Researcher: The target is a DUF924 family protein from Aeromonas. Its site is mostly helical, rich in aromatic and aliphatic side chains, with some charged ones among them. The binder is a 71-residue minibinder.

Target: MQPWQPLLDFWFGDDSGDAPRAARQAPLWWGKSRETDALLAHRFGELAQAAAEGELAHWAEVPVGRLALILPLEHAESREQQARSVALFEALAAELADGPARETFEGFADFARRHQVIIQRFGRFPHRNTILGRTSTPEEAEFLQQPGSGF

Starting binder: QRFSFFFSGPPPPRMAFFYGFILVEEYKAAPGDPEERRRIRRKMEELIEYLRESGNHEAARSLQEFWDEVQ

Predicted structure:
Amino acid sequence: MQPWQPLLDFWFGDDSGDAPRAARQAPLWWGKSRETDALLAHRFGELAQAAAEGELAHWAEVPVGRLALILPLEHAESREQQARSVALFEALAAELADGPARETFEGFADFARRHQVIIQRFGRFPHRNTILGRTSTPEEAEFLQQPGSGF
Amino acid sequence: QRFSFFFSGPPPPRMAFFYGFILVEEYKAAPGDPEERRRIRRKMEELIEYLRESGNHEAARSLQEFWDEVQ
Repeated sequence: MQPWQPLLDFWFGDDSGDAPRAARQAPLWWGKSRETDALLAHRFGELAQAAAEGELAHWAEVPVGRLALILPLEHAESREQQARSVALFEALAAELADGPARETFEGFADFARRHQVIIQRFGRFPHRNTILGRTSTPEEAEFLQQPGSGF
Repeated sequence: QRFSFFFSGPPPPRMAFFYGFILVEEYKAAPGDPEERRRIRRKMEELIEYLRESGNHEAARSLQEFWDEVQ
């Protein structure tokens, strides 16, 4: 019913499977592959573009909508969209009571801020250059030798 | 394939926590629907057990504590 439901169903599955949902979705949750990127671009490319252009800002009016908006924004190679992703994680954390869930989403916000720093420095994610068929600059190649440069 | 964690140390897996967050929001939205609440509880318990069985013990504990606060 909600406009984000197809995106959530892709990432988190629906009630139709026989196996435990987390086990069915685990390859998607932890995997990194060109095939998954191509499927996301094919099925959700227009949605991701709309999110990037600010057309889905009203999704952020409710908590699940904020979470759903993060999914297309977190990979954006854009200073503006990285700032929006950070703000959405911060808002989700701020709405939670003190406790383990708030701490977890504060950690997600910190992780998002570390991504933001990379975009501020390079304008793109150097760790994605190989899968996207891009040649790294010398500065990016040096960065990629550092621990923690890949995600 | 290699797993990526968002934080140093044993952080909870991001996508599993996103799903747990969605389940909590659905639970909060169904205060007068005990059948729906039972269905959501089963899904959350299944998620937490998956995290335990896959060796994600800190994530399982954190999600369990979050879930306990909602019930």

Modeller: None of these binders has been made or assayed, so all structures and binding outcomes are predictions. Each design is compared with the parent sequence, the best one so far.

Researcher: The first design has I22W and Y50R. Binder Ile22, in helix 1, rests against target Leu8, Phe12 and Leu67, and binder Tyr50, in helix 2, against target Ala22 and Ala23. Is this a worse binder?

Modeller: Yes, it is predicted to bind worse. The binder shifts, with the tryptophan exchanging target Leu67 for Val64, and the arginine target Ala23 for Trp30. The indole may be too bulky, though either edit could be responsible.

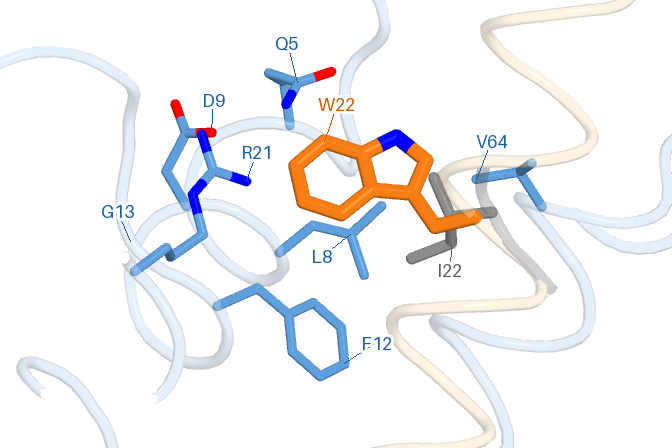
I22W near target Leu8, Phe12 and Val64, with the old side chain gray, the new one orange and target residues blue. Only one of the repeated predictions is pictured each time, with dashes for its possible hydrogen bonds; a bond that most other predictions lack is treated as absent in the text.

Researcher: Binder Phe18, in helix 1, sits among target Phe12, Leu67, Leu71, Phe89, Phe105 and Phe108. Which way does affinity move with F18M?

Modeller: Downward, in the prediction. The pose shifts, and methionine misses target Phe12 and Leu71. A thin, flexible chain probably fills this pocket less well than a ring.

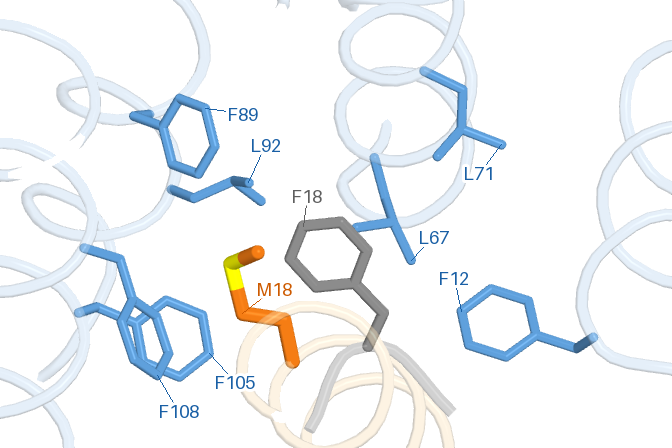
F18M among target Phe12, Leu67, Leu71, Phe89 and Phe105.

Researcher: Binder Ser54, in helix 2, has no stable contact, and Ser62, in helix 3, grazes target Pro100. With S54H and S62R, does the binder hold on differently?

Modeller: Yes, it is expected to hold on better, and this becomes the parent sequence. In a shifted pose, binder Arg62 lies against target Pro100 and hydrogen-bonds to Thr104, while the histidine finds no steady partner. Arginine's reach may help, but neither edit is tested alone.

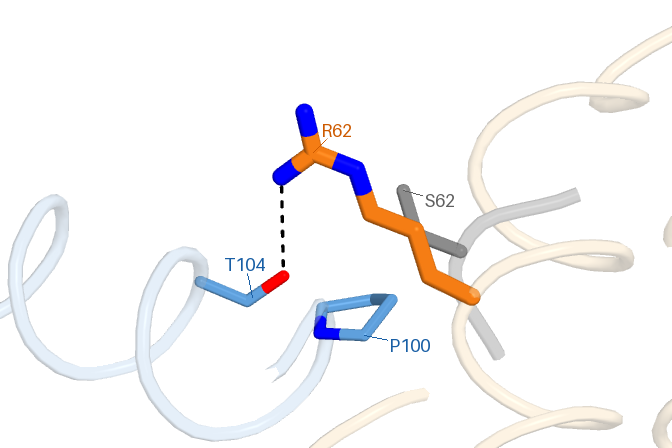
S62R beside target Pro100 and Thr104.

Researcher: F7D and R62L replace that arginine and the binder's loop residue Phe7, which now leans on target Arg128. Does binding go down?

Modeller: No, predicted binding stays level, and the parent sequence is kept. The aspartate has no lasting contact, and the leucine only brushes target Pro100 and Thr104. The arginine's hydrogen bond therefore seems dispensable.

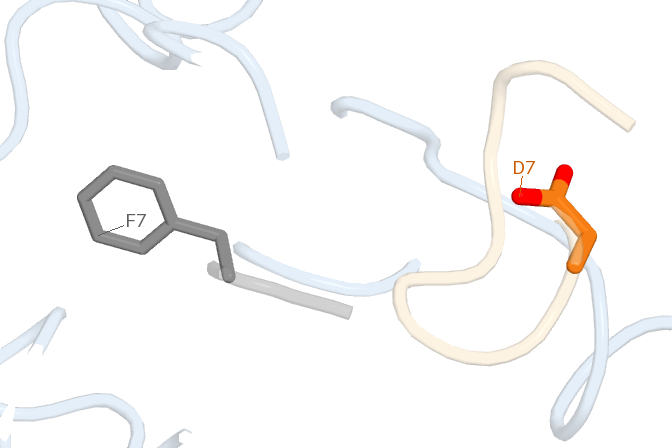
F7D, with the old binder laid onto the new pose and no target residue near enough to draw.

Researcher: Binder Ser8, in the loop, touches target Lys32 and hydrogen-bonds with Ser33 and Asp37. Binder Leu51, in helix 2, meets target Trp30. Do S8D and L51S improve affinity?

Modeller: No, computed affinity drops. The binder moves, and the aspartate hydrogen-bonds to target His115 and His127 and forms a salt bridge with Arg128. The new serine hardly reaches target Trp30. These polar contacts may not repay the lost packing and original hydrogen bonds.

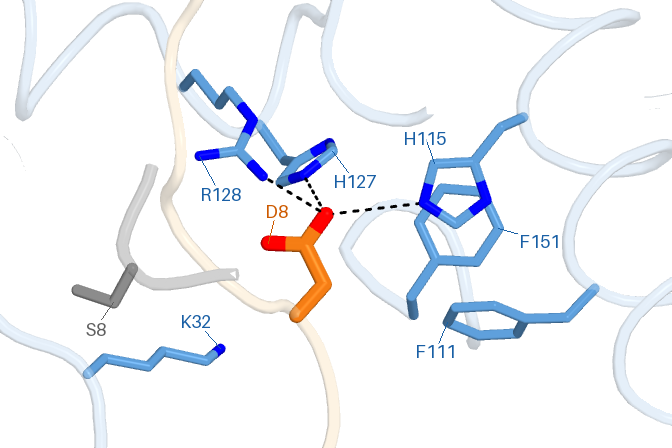
S8D near target His115, His127 and Arg128, with the old binder laid onto the new pose.

Researcher: Binder Arg2, in the loop, has no steady partner, while Phe17, in helix 1, lies against target Thr104 and Phe108. Do R2K and F17S make a worse binder?

Modeller: Yes, it is predicted to be far worse, and it cannot be placed reliably on the target. Losing the aromatic ring is a likelier cause than exchanging one positive residue for another.

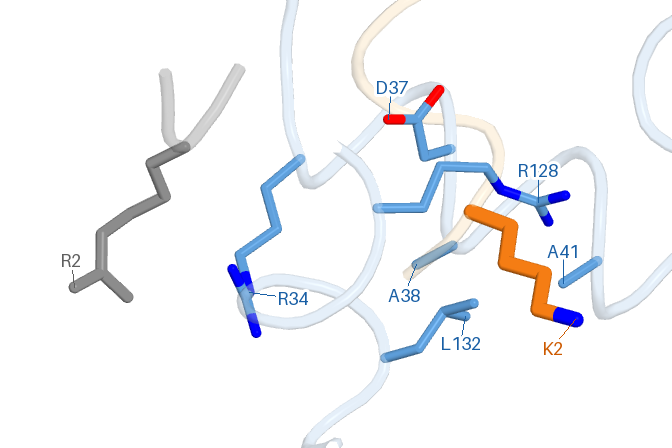
R2K, laid onto the earlier pose, near target Arg34, Asp37 and Arg128.

Researcher: Binder Ala16, in helix 1, sits against target Trp29, and binder Arg61, in helix 3, skims target Pro100. Where does affinity go with A16L and R61K?

Modeller: Sharply downward, as modelled. The leucine meets target Phe12 instead, the lysine has no stable contact, and binder Met15 loses target Trp11, Phe12 and Trp29. Leucine plausibly needs more room than alanine leaves, displacing the helix.

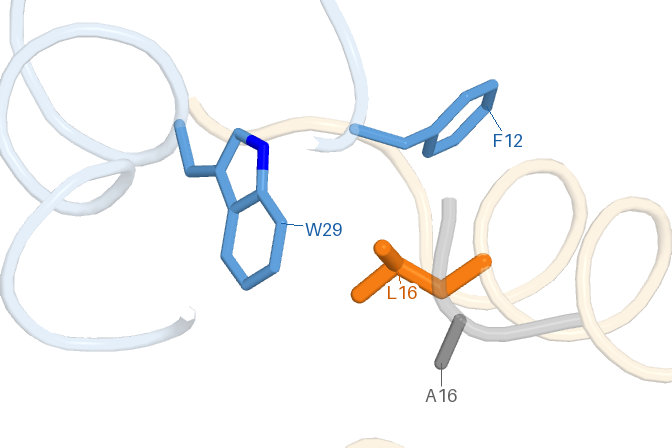
A16L beside target Phe12 and Trp29.

Researcher: Binder Phe6, in the loop, touches target Glu74 and His75, and binder Ile22 still meets target Leu8, Phe12 and Leu67. Do F6L and I22F change the hold?

Modeller: Yes, the predicted hold is much weaker. The leucine moves to target Pro72, and the new ring to target Pro63, Leu92 and Phe105. Binder Met15 and Phe18 both lose target Phe12. Extra bulk at binder position 22 again looks disruptive, although the loop edit may contribute.

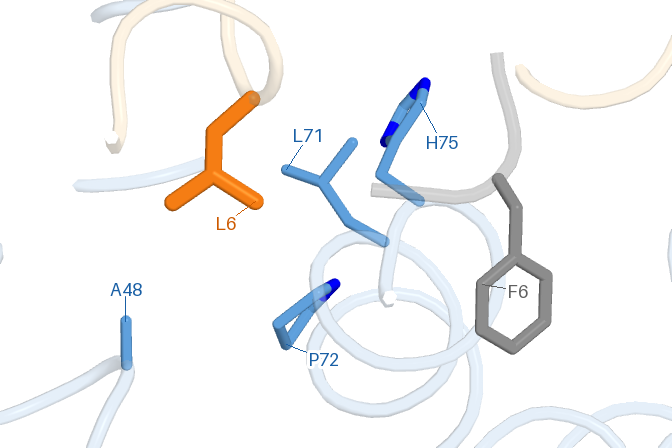
F6L near target Pro72 and His75, with the old binder laid onto the new pose.

Researcher: In helix 3, binder Phe66 rests on target Leu96 and Ala101, and binder Glu69 just reaches target Ala97 and Asp98. Does binding fall with F66S and E69R?

Modeller: Yes, predicted binding falls steeply. The binder adopts a different pose, where neither new residue keeps a contact. The ring probably anchors helix 3, but the charge reversal could matter too.

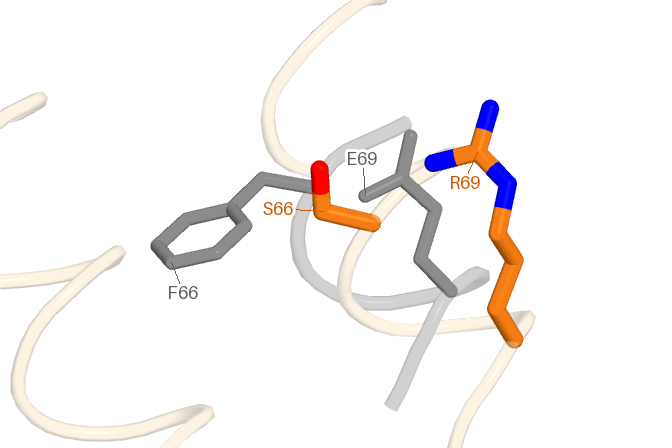
F66S and E69R, with the old binder laid onto the new pose and no target residue near enough to draw.

Researcher: Binder Phe5, in the loop, brushes target Phe111 and Phe151. Does affinity improve with F5L plus I22L, at the position facing target Leu8, Phe12 and Leu67?

Modeller: No, it is expected to drop. Binder Leu5 grazes target Asp37 and His75. Binder Leu22 keeps target Leu67 but trades Leu8 and Phe12 for Pro63 and Val64. Leucine and isoleucine are the same size, so shape may matter here as well as bulk.

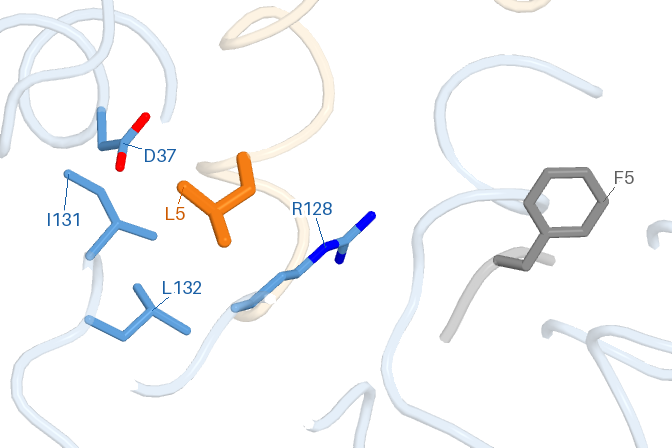
F5L near target Asp37, Arg128 and Ile131, with the old binder laid onto the new pose.

Researcher: F17E replaces the binder's ring against target Thr104 and Phe108, and R61S the arginine skimming target Pro100. Is this design a worse binder?

Modeller: Yes, modelled binding is worse. The glutamate hydrogen-bonds to target Thr104 but loses Phe108, the serine has no steady partner, and the pose shifts. Both polar replacements of binder Phe17 suggest that this surface prefers a hydrophobic ring, though neither comes alone.

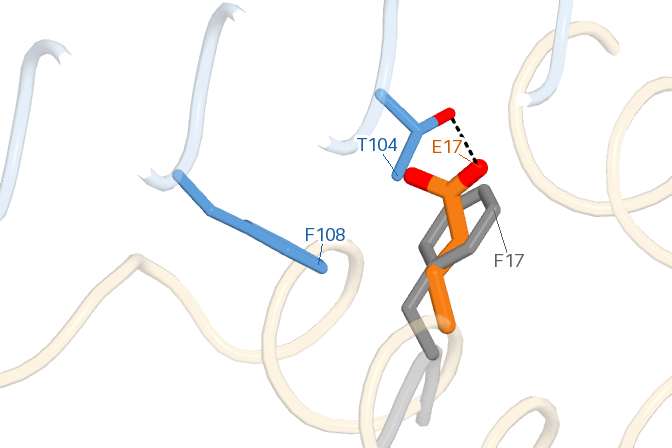
F17E beside target Thr104 and Phe108.

Researcher: Binder Lys43, in helix 2, forms a salt bridge with target Asp15 but lies near the target's positive Arg21. Which way does K43E move affinity?

Modeller: Predicted affinity stays put, and so does the parent sequence. Glutamate pairs with target Arg21 but lies near Asp15. Attraction and repulsion exchange partners and probably cancel.

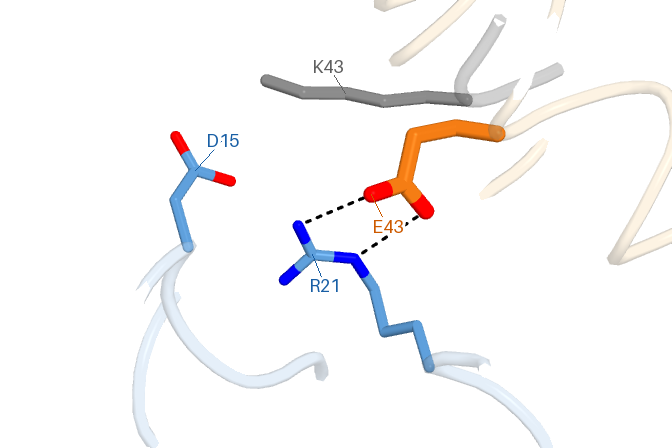
K43E beside target Asp15 and Arg21.

Researcher: Binder Arg14, in helix 1, forms a salt bridge with target Glu74 and lies along Phe108 and Phe111. Does R14M alter the hold?

Modeller: Yes, the binder is predicted to hold on better, and R14M joins the parent sequence. Methionine gives up the salt bridge, keeps both rings and adds target Phe89. This aromatic cluster apparently suits a flexible, nonpolar chain better than a charge that is costly to bury.

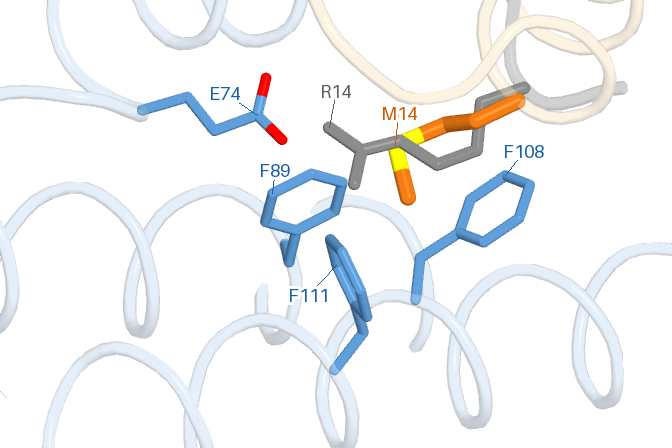
R14M among target Glu74, Phe89, Phe108 and Phe111.

Researcher: Binder Phe3, in the loop, now touches target Ala48 and Ala52, and binder Phe66 rests on target Leu96 and Ala101. Does binding go down with F3W and F66W?

Modeller: No, computed binding goes up, and both edits enter the parent sequence. Binder Trp3 meets target Ala48 and Gln49, while binder Trp66 keeps the old partners and adds target Phe105. Larger rings may bury more surface, though their contributions cannot be separated.

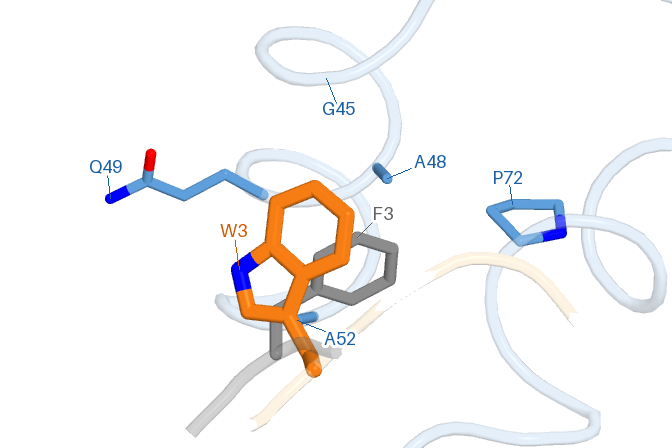
F3W near target Ala48, Gln49 and Ala52.

Researcher: Binder Pro12, in helix 1, lies against target Trp29 and Trp30. Does affinity improve with P12G plus K43E, the charge reversal beside target Asp15 and Arg21?

Modeller: No, predicted affinity is steady, and neither edit is kept. Glycine makes a backbone hydrogen bond with target Trp29, perhaps offsetting the lost packing, and glutamate again switches the salt bridge to target Arg21.

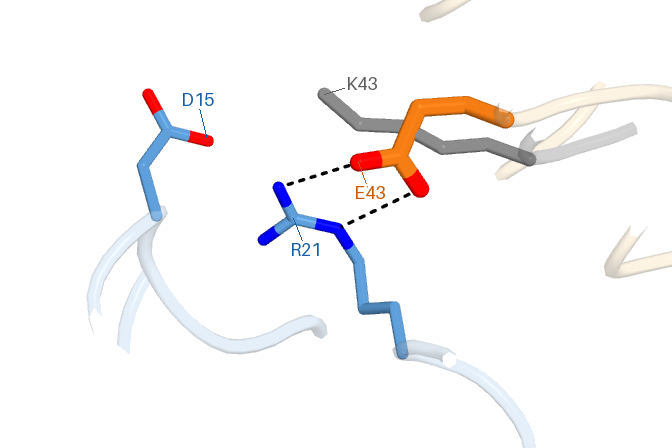
K43E near target Asp15 and Arg21.

Researcher: Binder Asn56, in the loop after helix 2, lightly touches target Trp30. Does N56Q make a worse binder?

Modeller: No, it is expected to bind about the same, so the parent sequence stands. The longer glutamine settles against target Trp30, apparently adding too little to matter.

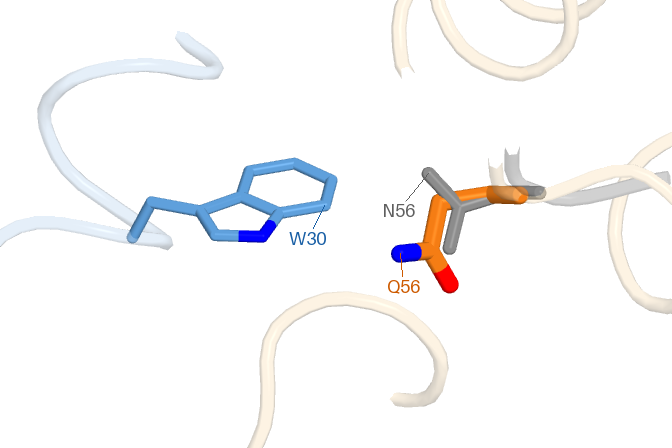
N56Q beside target Trp30.

Researcher: Binder Phe7 now contacts target Lys32, Ser33, Arg34, Asp37 and Ile131. Where does affinity move with F7P?

Modeller: Essentially nowhere in the prediction, and the edit is left out. Proline has no stable contact, and nearby binder residues lose some of theirs. The contacts do not explain why this costs so little.

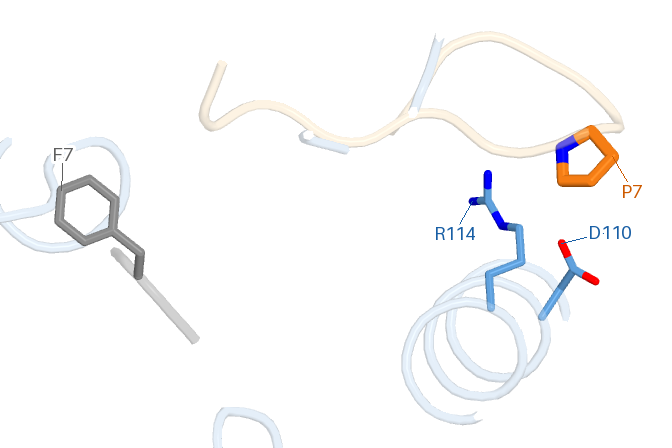
F7P near target Asp110 and Arg114, with the old binder laid onto the new pose.

Researcher: In the loop, binder Phe5 now meets target Leu40 and Ala48, and binder Pro10 meets target Leu71 and Glu74. Is the hold different with F5Y and P10S?

Modeller: Not really; the modelled hold is much as before, and the parent sequence stays. The tyrosine moves to target Arg128 and Ile131, and the serine hydrogen-bonds to target Glu74. The loop seems to have several comparable arrangements.

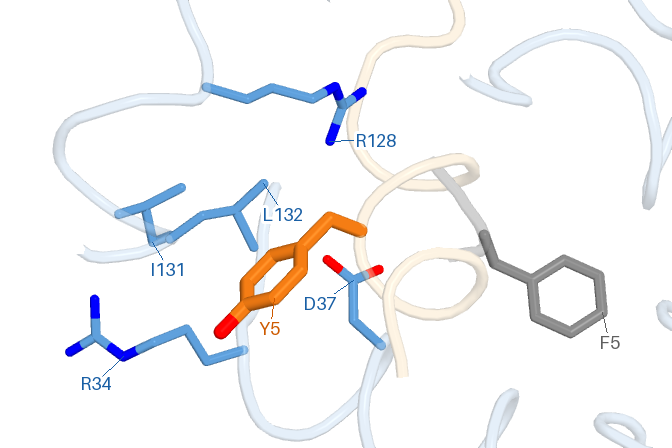
F5Y near target Arg128 and Ile131, with the old binder laid onto the new pose.

Researcher: Binder Phe6 now grazes target Asp37, His75, His127 and Arg128. Binder Arg62 pairs with target Glu103 and hydrogen-bonds to Thr104. Does binding decline with F6E and R62F?

Modeller: Yes, predicted binding declines. The glutamate gains salt bridges with target Lys32 and Arg128, but the new phenylalanine only brushes target Thr104, and several loop contacts disappear. Since leucine is tolerated at binder position 62 in an earlier design, the disturbed loop may share the blame.

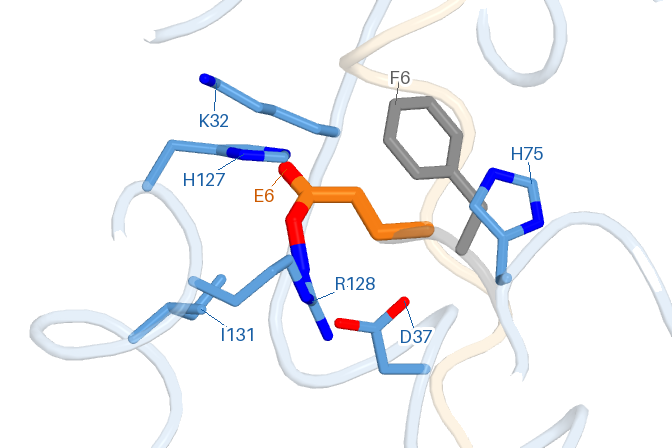
F6E near target Lys32, His75 and Arg128.

Researcher: Which design is best overall?

Modeller: The one carrying F3W, R14M, S54H, S62R and F66W. It is predicted to bind far better than the start, with a confidently modelled interface.

Final binder: QRWSFFFSGPPPPMMAFFYGFILVEEYKAAPGDPEERRRIRRKMEELIEYLREHGNHEAARRLQEWWDEVQ

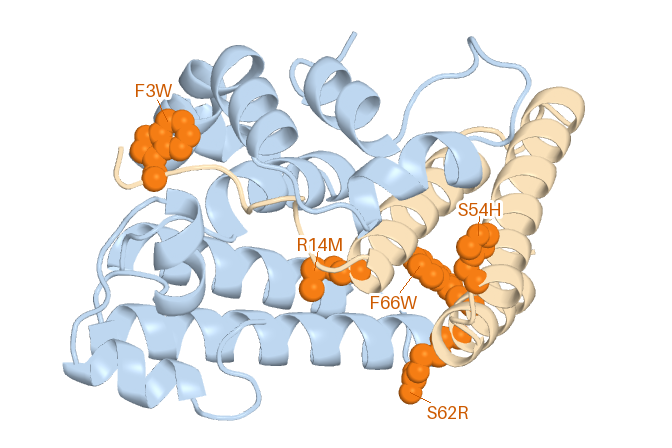
The final complex, with the target pale blue, the binder pale orange and side chains that differ from the start as orange spheres.

Researcher: What does this target want from a binder?

Modeller: The predictions favor a closely fitted hydrophobic face on helix 1. Single edits support methionine at binder position 14 and phenylalanine at 18. Paired edits suggest keeping the binder's small Ala16, aromatic Phe17 and beta-branched Ile22, plus a large ring at 66 against target Leu96, Ala101 and Phe105. Binder Met15, Tyr19 and Phe21 also line the interface, but are never varied.

Binder positions 7, 43 and 56 tolerate the replacements tried, and new salt bridges or hydrogen bonds do not reliably improve predicted binding. The predictions argue against polar residues at binder positions 17 and 66, extra bulk at 16, and a larger or differently branched side chain at 22.